Side-chain changes in a minibinder against a putative transcriptional regulator

The target is a putative transcriptional regulator from Francisellaceae.

Target sequence: MLTFSLKKLSELIPSEKISEESANSLYEEIFKSKVWKHPVLVDLNTNIILDGHHRFSVAKKLQLKYIPCILVDFNSSIVSVTSWRTREKLCKKMILDKALTGDLFDYKTTKNILHTNVDFRSDIPLDLLLKPIS

Starting binder sequence: SFRAKQLSKGEALSDAYAKEIKQKMKAIEDSSDELSEAQKAEAERLELMLLMLQFDYVYMMARIAAAEPDDEAKMKAIYEEFERAALDIMNQ

All structures and binding outcomes here are computer predictions, not measurements.

With the starting binder as the parent, what does Gln54Phe do in its second helix? Prediction: a loss of binding. In the parent, Gln54 rests against target Thr3 and hydrogen-bonds to the backbone of target Phe4. The variant cannot be placed reliably on the target, but a phenylalanine side chain is unable to make that bond, which may account for the loss.

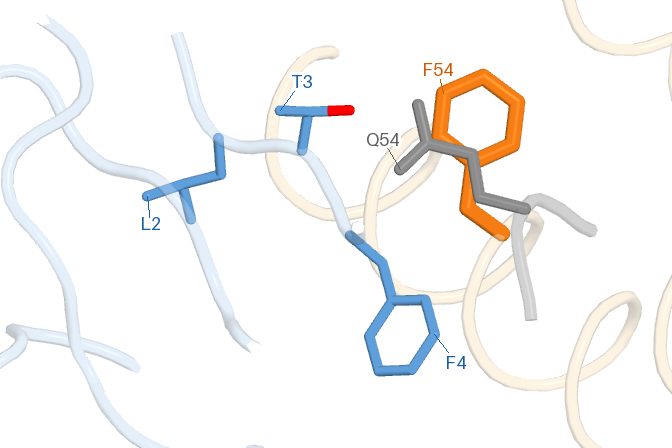
Gln54Phe beside target Leu2, Thr3 and Phe4, with the old side chain gray, the new one orange and target residues blue. Throughout, dashed lines are the polar contacts of just the one model drawn; the text goes by what most predictions agree on, which may be fewer bonds.

How does a polar ring fare at the same position, in Gln54His? Prediction: this too is a loss, with no dependable bound structure. Histidine can form hydrogen bonds, so polarity alone seems insufficient. Meeting the backbone of target Phe4 may take glutamine's particular reach and flexibility.

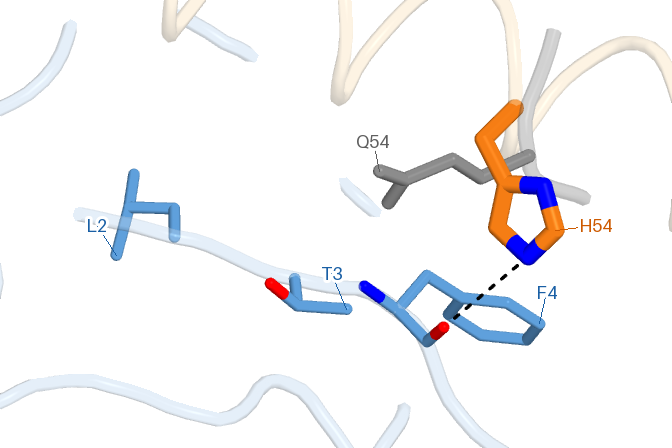
Gln54His with target Leu2, Thr3 and Phe4.

What follows from Leu51Phe, one turn earlier on the helix? Prediction: the variant loses ground. Leu51 lies among target Leu2, Thr3, Phe4 and Phe120, a largely hydrophobic patch that joins two distant stretches of the chain. The variant's placement is uncertain, though a rigid ring plausibly has the wrong shape for this space.

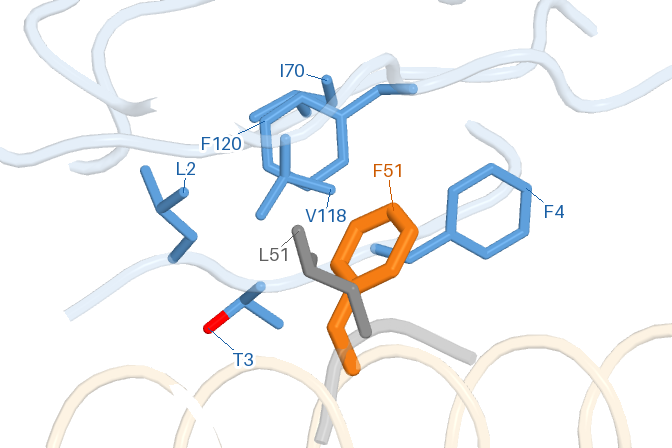
Leu51Phe among target Leu2, Thr3, Phe4, Val118 and Phe120.

What about Ala66Met, near the end of the second helix? Prediction: a loss against the parent. Ala66 only grazes target Leu128 and Lys131, and the variant gives no trustworthy arrangement to compare. The contacts do not explain this result.

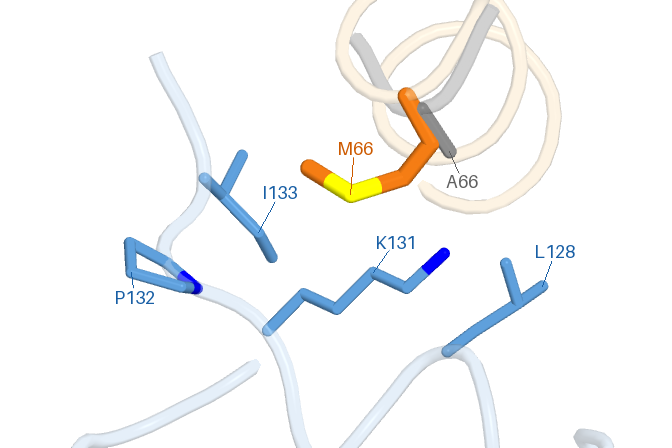
Ala66Met overlaid on the parent's pose, near target Leu128, Lys131, Pro132 and Ile133.

Back at binder position 54, how does Gln54Tyr compare? Prediction: it comes out as a loss, and how it would sit on the target is unresolved. Tyrosine's hydroxyl lies at the far end of a bulky ring, probably poorly placed to replace glutamine's bond to the target Phe4 backbone.

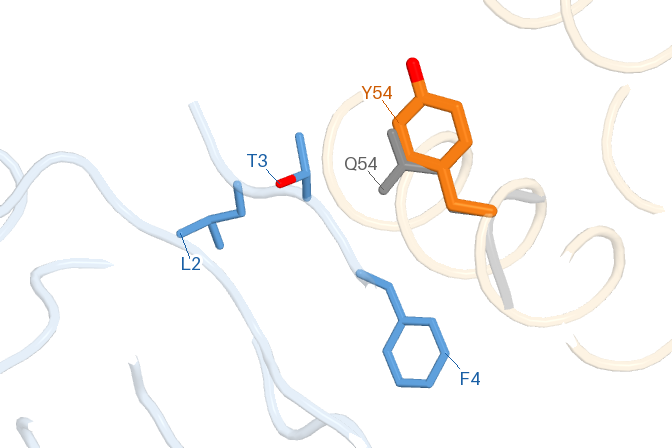
Gln54Tyr overlaid on the parent's pose, beside target Leu2, Thr3 and Phe4.

What does one extra carbon do, in Val58Leu? Prediction: the change brings a loss. Val58, on the second helix, nestles against Phe4 and Leu6 of a target strand. No reliable complex emerges with leucine. Both residues are hydrophobic, so size or branching is the likelier cause.

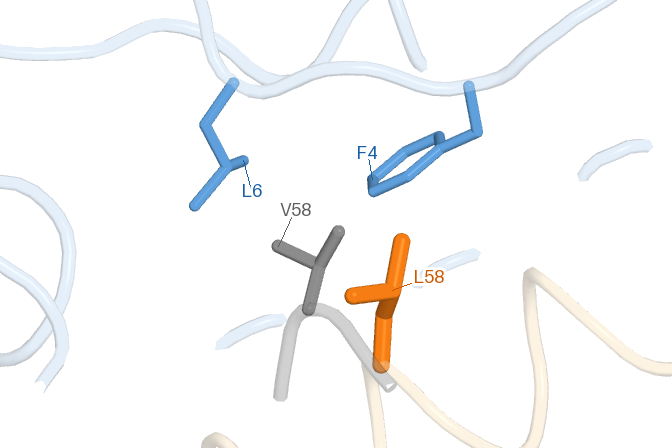
Val58Leu against target Phe4 and Leu6.

What if Glu47Phe puts a ring in place of a charge, earlier in the second helix? Prediction: a loss, with the binder's position left in doubt. Glu47 touches target Met1 and Leu2 and hydrogen-bonds to the Leu2 backbone. Those hydrophobic neighbours might seem to invite phenylalanine, but its bulk and its inability to keep the bond probably count against it.

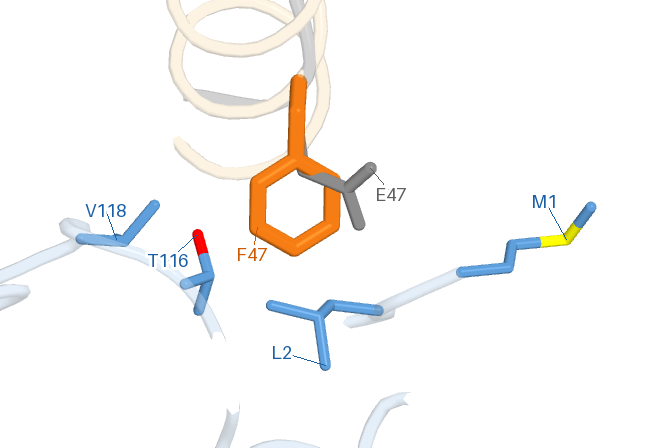
Glu47Phe overlaid on the parent's pose, near target Met1, Leu2, Thr116 and Val118.

How does the smaller, more polar side chain of Leu51Thr do? Prediction: the result is a loss. There is no dependable structure to inspect, but threonine would offer less hydrophobic surface to target Leu2, Phe4 and Phe120. Together with Leu51Phe, this suggests that the patch suits leucine's size and shape.

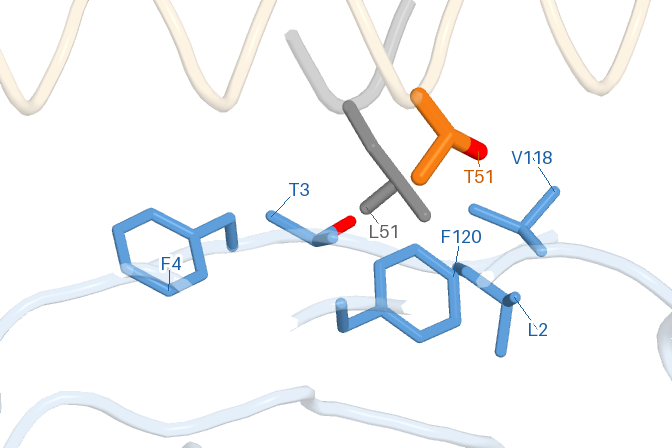
Leu51Thr among target Leu2, Thr3, Phe4, Val118 and Phe120.

What happens when Glu47Gln exchanges an acid for an amide? Prediction: a large gain in binding. Gln47 keeps the contact with target Leu2 and the hydrogen bond to its backbone, and now leans on target Val118 instead of Met1. Binder Lys22 and Met25, on the first helix, take up contact with Met1, while binder Gln54 adds packing against target Phe4.

Glutamine has nearly the shape of glutamate, but it costs less to bury and can donate hydrogen bonds as well as accept them. That may let this end of the interface settle more closely. The Glu47Gln variant becomes the parent.

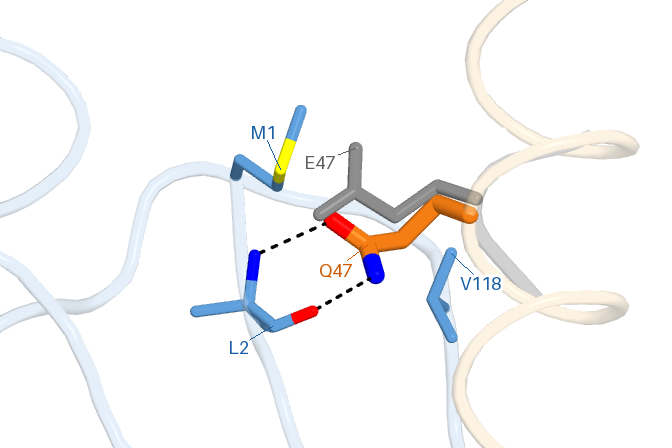
Glu47Gln with target Met1, Leu2 and Val118.

On this parent, what does Phe55Arg do in the middle of the second helix? Prediction: the variant makes a gain. Phe55 touches target Phe4, Phe120, Ser122, Asp123 and Ile124. Arg55 keeps Phe4, Phe120 and Ser122, and binder Tyr59 picks up contact with target Pro125.

Arginine's long stem can lie against aromatic rings while its charged tip stays in water, which may suit this site. No salt bridge appears, however, and the contacts explain the gain only in part. Arg55 is carried forward with Gln47 in the new parent.

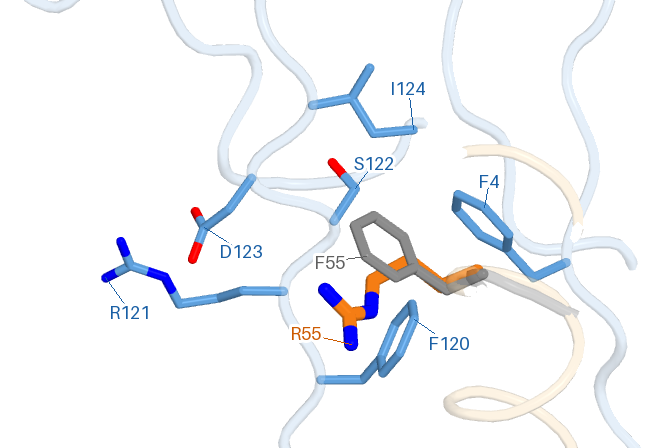
Phe55Arg beside target Phe4 and the stretch from Phe120 to Ile124.

Turning to the first helix, what comes of Met25Lys? Prediction: essentially no change, so the parent keeps Met25. Either side chain lies against target Met1, presumably because lysine's carbon chain can stand in for methionine. A hydrogen bond from binder Glu44 to target Asn117 disappears at no evident net cost.

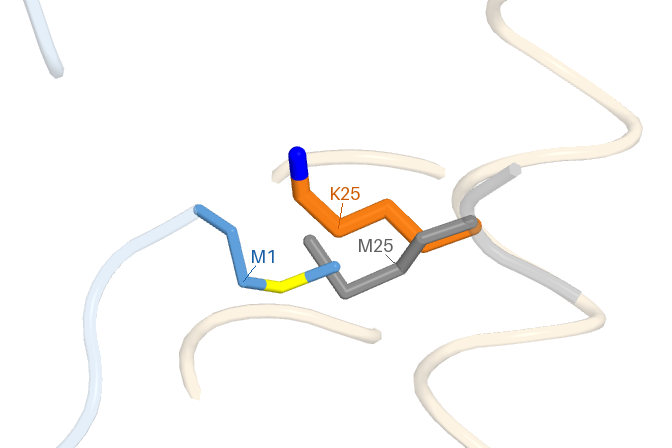
Met25Lys next to target Met1.

Where does Arg55Gln leave the design? Prediction: at a loss relative to the parent, and Arg55 stays. Gln55 still touches target Phe4, Phe120 and Ser122, and even adds a hydrogen bond to the Ser122 backbone, but binder Tyr59 loses target Pro125. That contact is also missing in the Phe55 parent that arginine replaced, so arginine may help through the seating of its neighbours. An added hydrogen bond does not guarantee a better interface.

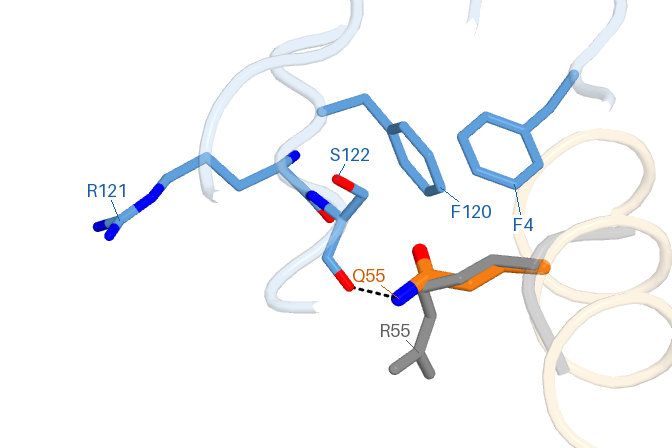
Arg55Gln with target Phe4, Phe120, Arg121 and Ser122.

How does Ala66Met behave with Gln47 and Arg55 in place? Prediction: about level with the parent, and the change is not kept. Met66 turns alanine's faint touch on target Leu128 into real packing, and binder Glu44 gains contact with target Val118. The same change is a predicted loss in the starting binder, so its effect appears to depend on the rest of the interface.

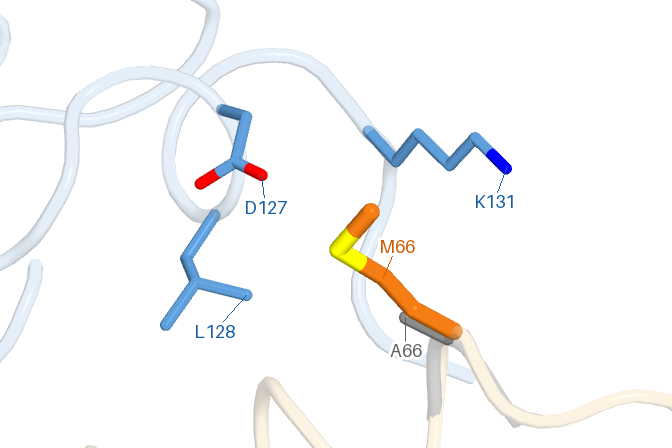
Ala66Met near target Asp127, Leu128 and Lys131.

One turn back along the helix, what does Ala62Ile do? Prediction: neither a gain nor a loss. Ala62 already meets target Leu128, and isoleucine also reaches target Ile133. That residue lies near the end of the target chain, where mobility may limit the value of a contact. The parent retains Ala62.

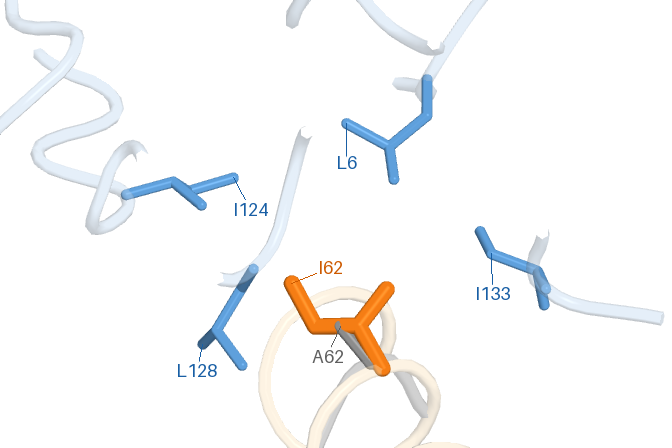
Ala62Ile among target Leu6, Ile124, Leu128 and Ile133.

And a branched side chain at binder position 66, in Ala66Leu? Prediction: binding is much the same, and Ala66 remains. Leucine rests on target Leu128 and Lys131, where alanine merely brushes Leu128, and binder Glu44 again meets target Val118. Extra hydrophobic contact at this end of the helix seems to add little.

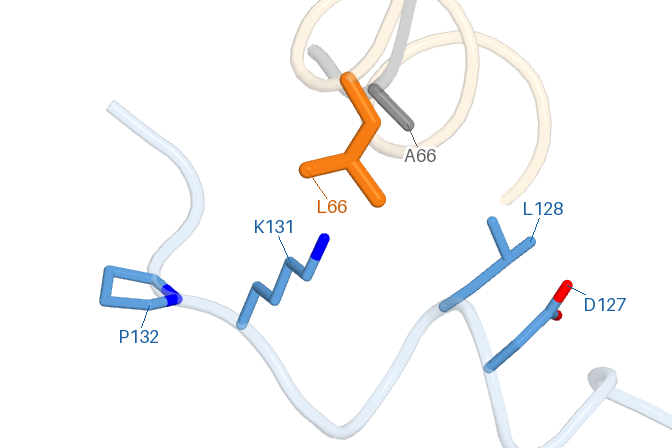
Ala66Leu near target Asp127, Leu128, Lys131 and Pro132.

What is the effect of Leu7Tyr, early in the first helix? Prediction: no appreciable difference, so the parent stands. Leu7 has no consistent contact with the target, and tyrosine only skims target Ile133, probably too lightly to matter. Binder Glu44 gains contact with target Val118 here too, without apparent benefit.

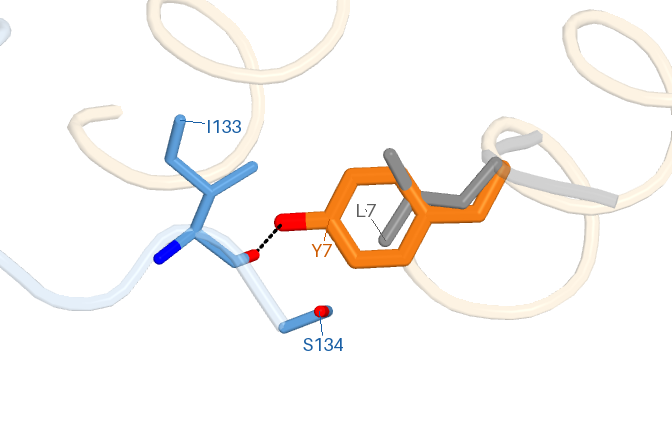
Leu7Tyr near target Ile133 and Ser134.

What happens when Leu50Gly removes a side chain from the second helix? Prediction: a loss, and Leu50 is retained. Leucine lies against target Met1, whereas glycine makes no lasting target contact, and binder Lys22 lets go of Met1 as well. Thinner packing around Met1 is a plausible cause, and glycine's flexibility may also destabilize the helix.

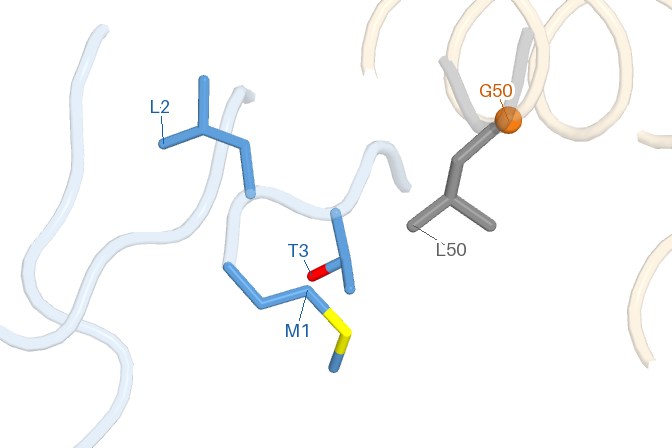
Leu50Gly beside target Met1, Leu2 and Thr3.

The best design overall carries Glu47Gln and Phe55Arg, and shows a large predicted gain in binding over the start.

Final binder sequence: SFRAKQLSKGEALSDAYAKEIKQKMKAIEDSSDELSEAQKAEAERLQLMLLMLQRDYVYMMARIAAAEPDDEAKMKAIYEEFERAALDIMNQ

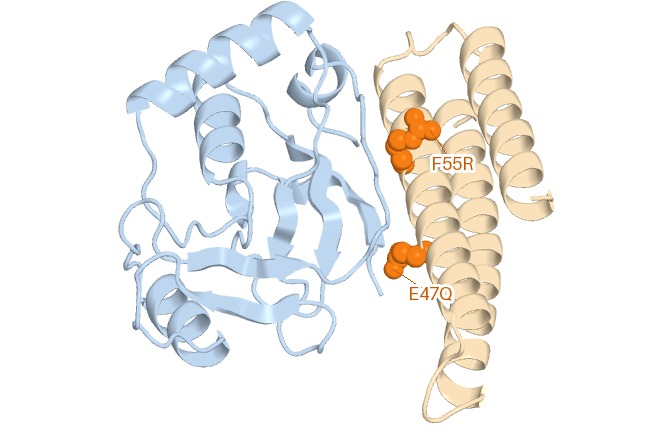
The whole final complex, with the target pale blue, the binder pale orange and the side chains that differ from the start as orange spheres.

What, then, does this target want from a binder? The predictions favor a helix laid against the target's first residues, Met1 to Leu6, and the loop around its Phe120. They favor glutamine at binder positions 47 and 54, bonding to the backbone of target Leu2 and Phe4, with leucine at 51 and valine at 58 fitting the adjacent hydrophobic surface. At binder position 55 they prefer arginine to phenylalanine or glutamine. Target Met1 is best kept covered by binder Leu50, alongside Lys22 and either methionine or lysine at 25.

The predictions argue against glutamate or phenylalanine at 47 and glycine at 50. On the evidence of the starting binder, they also disfavor rings at 54, phenylalanine or threonine at 51, and leucine at 58. Larger side chains at binder positions 7, 62 and 66 reach more of the target but bring no predicted gain.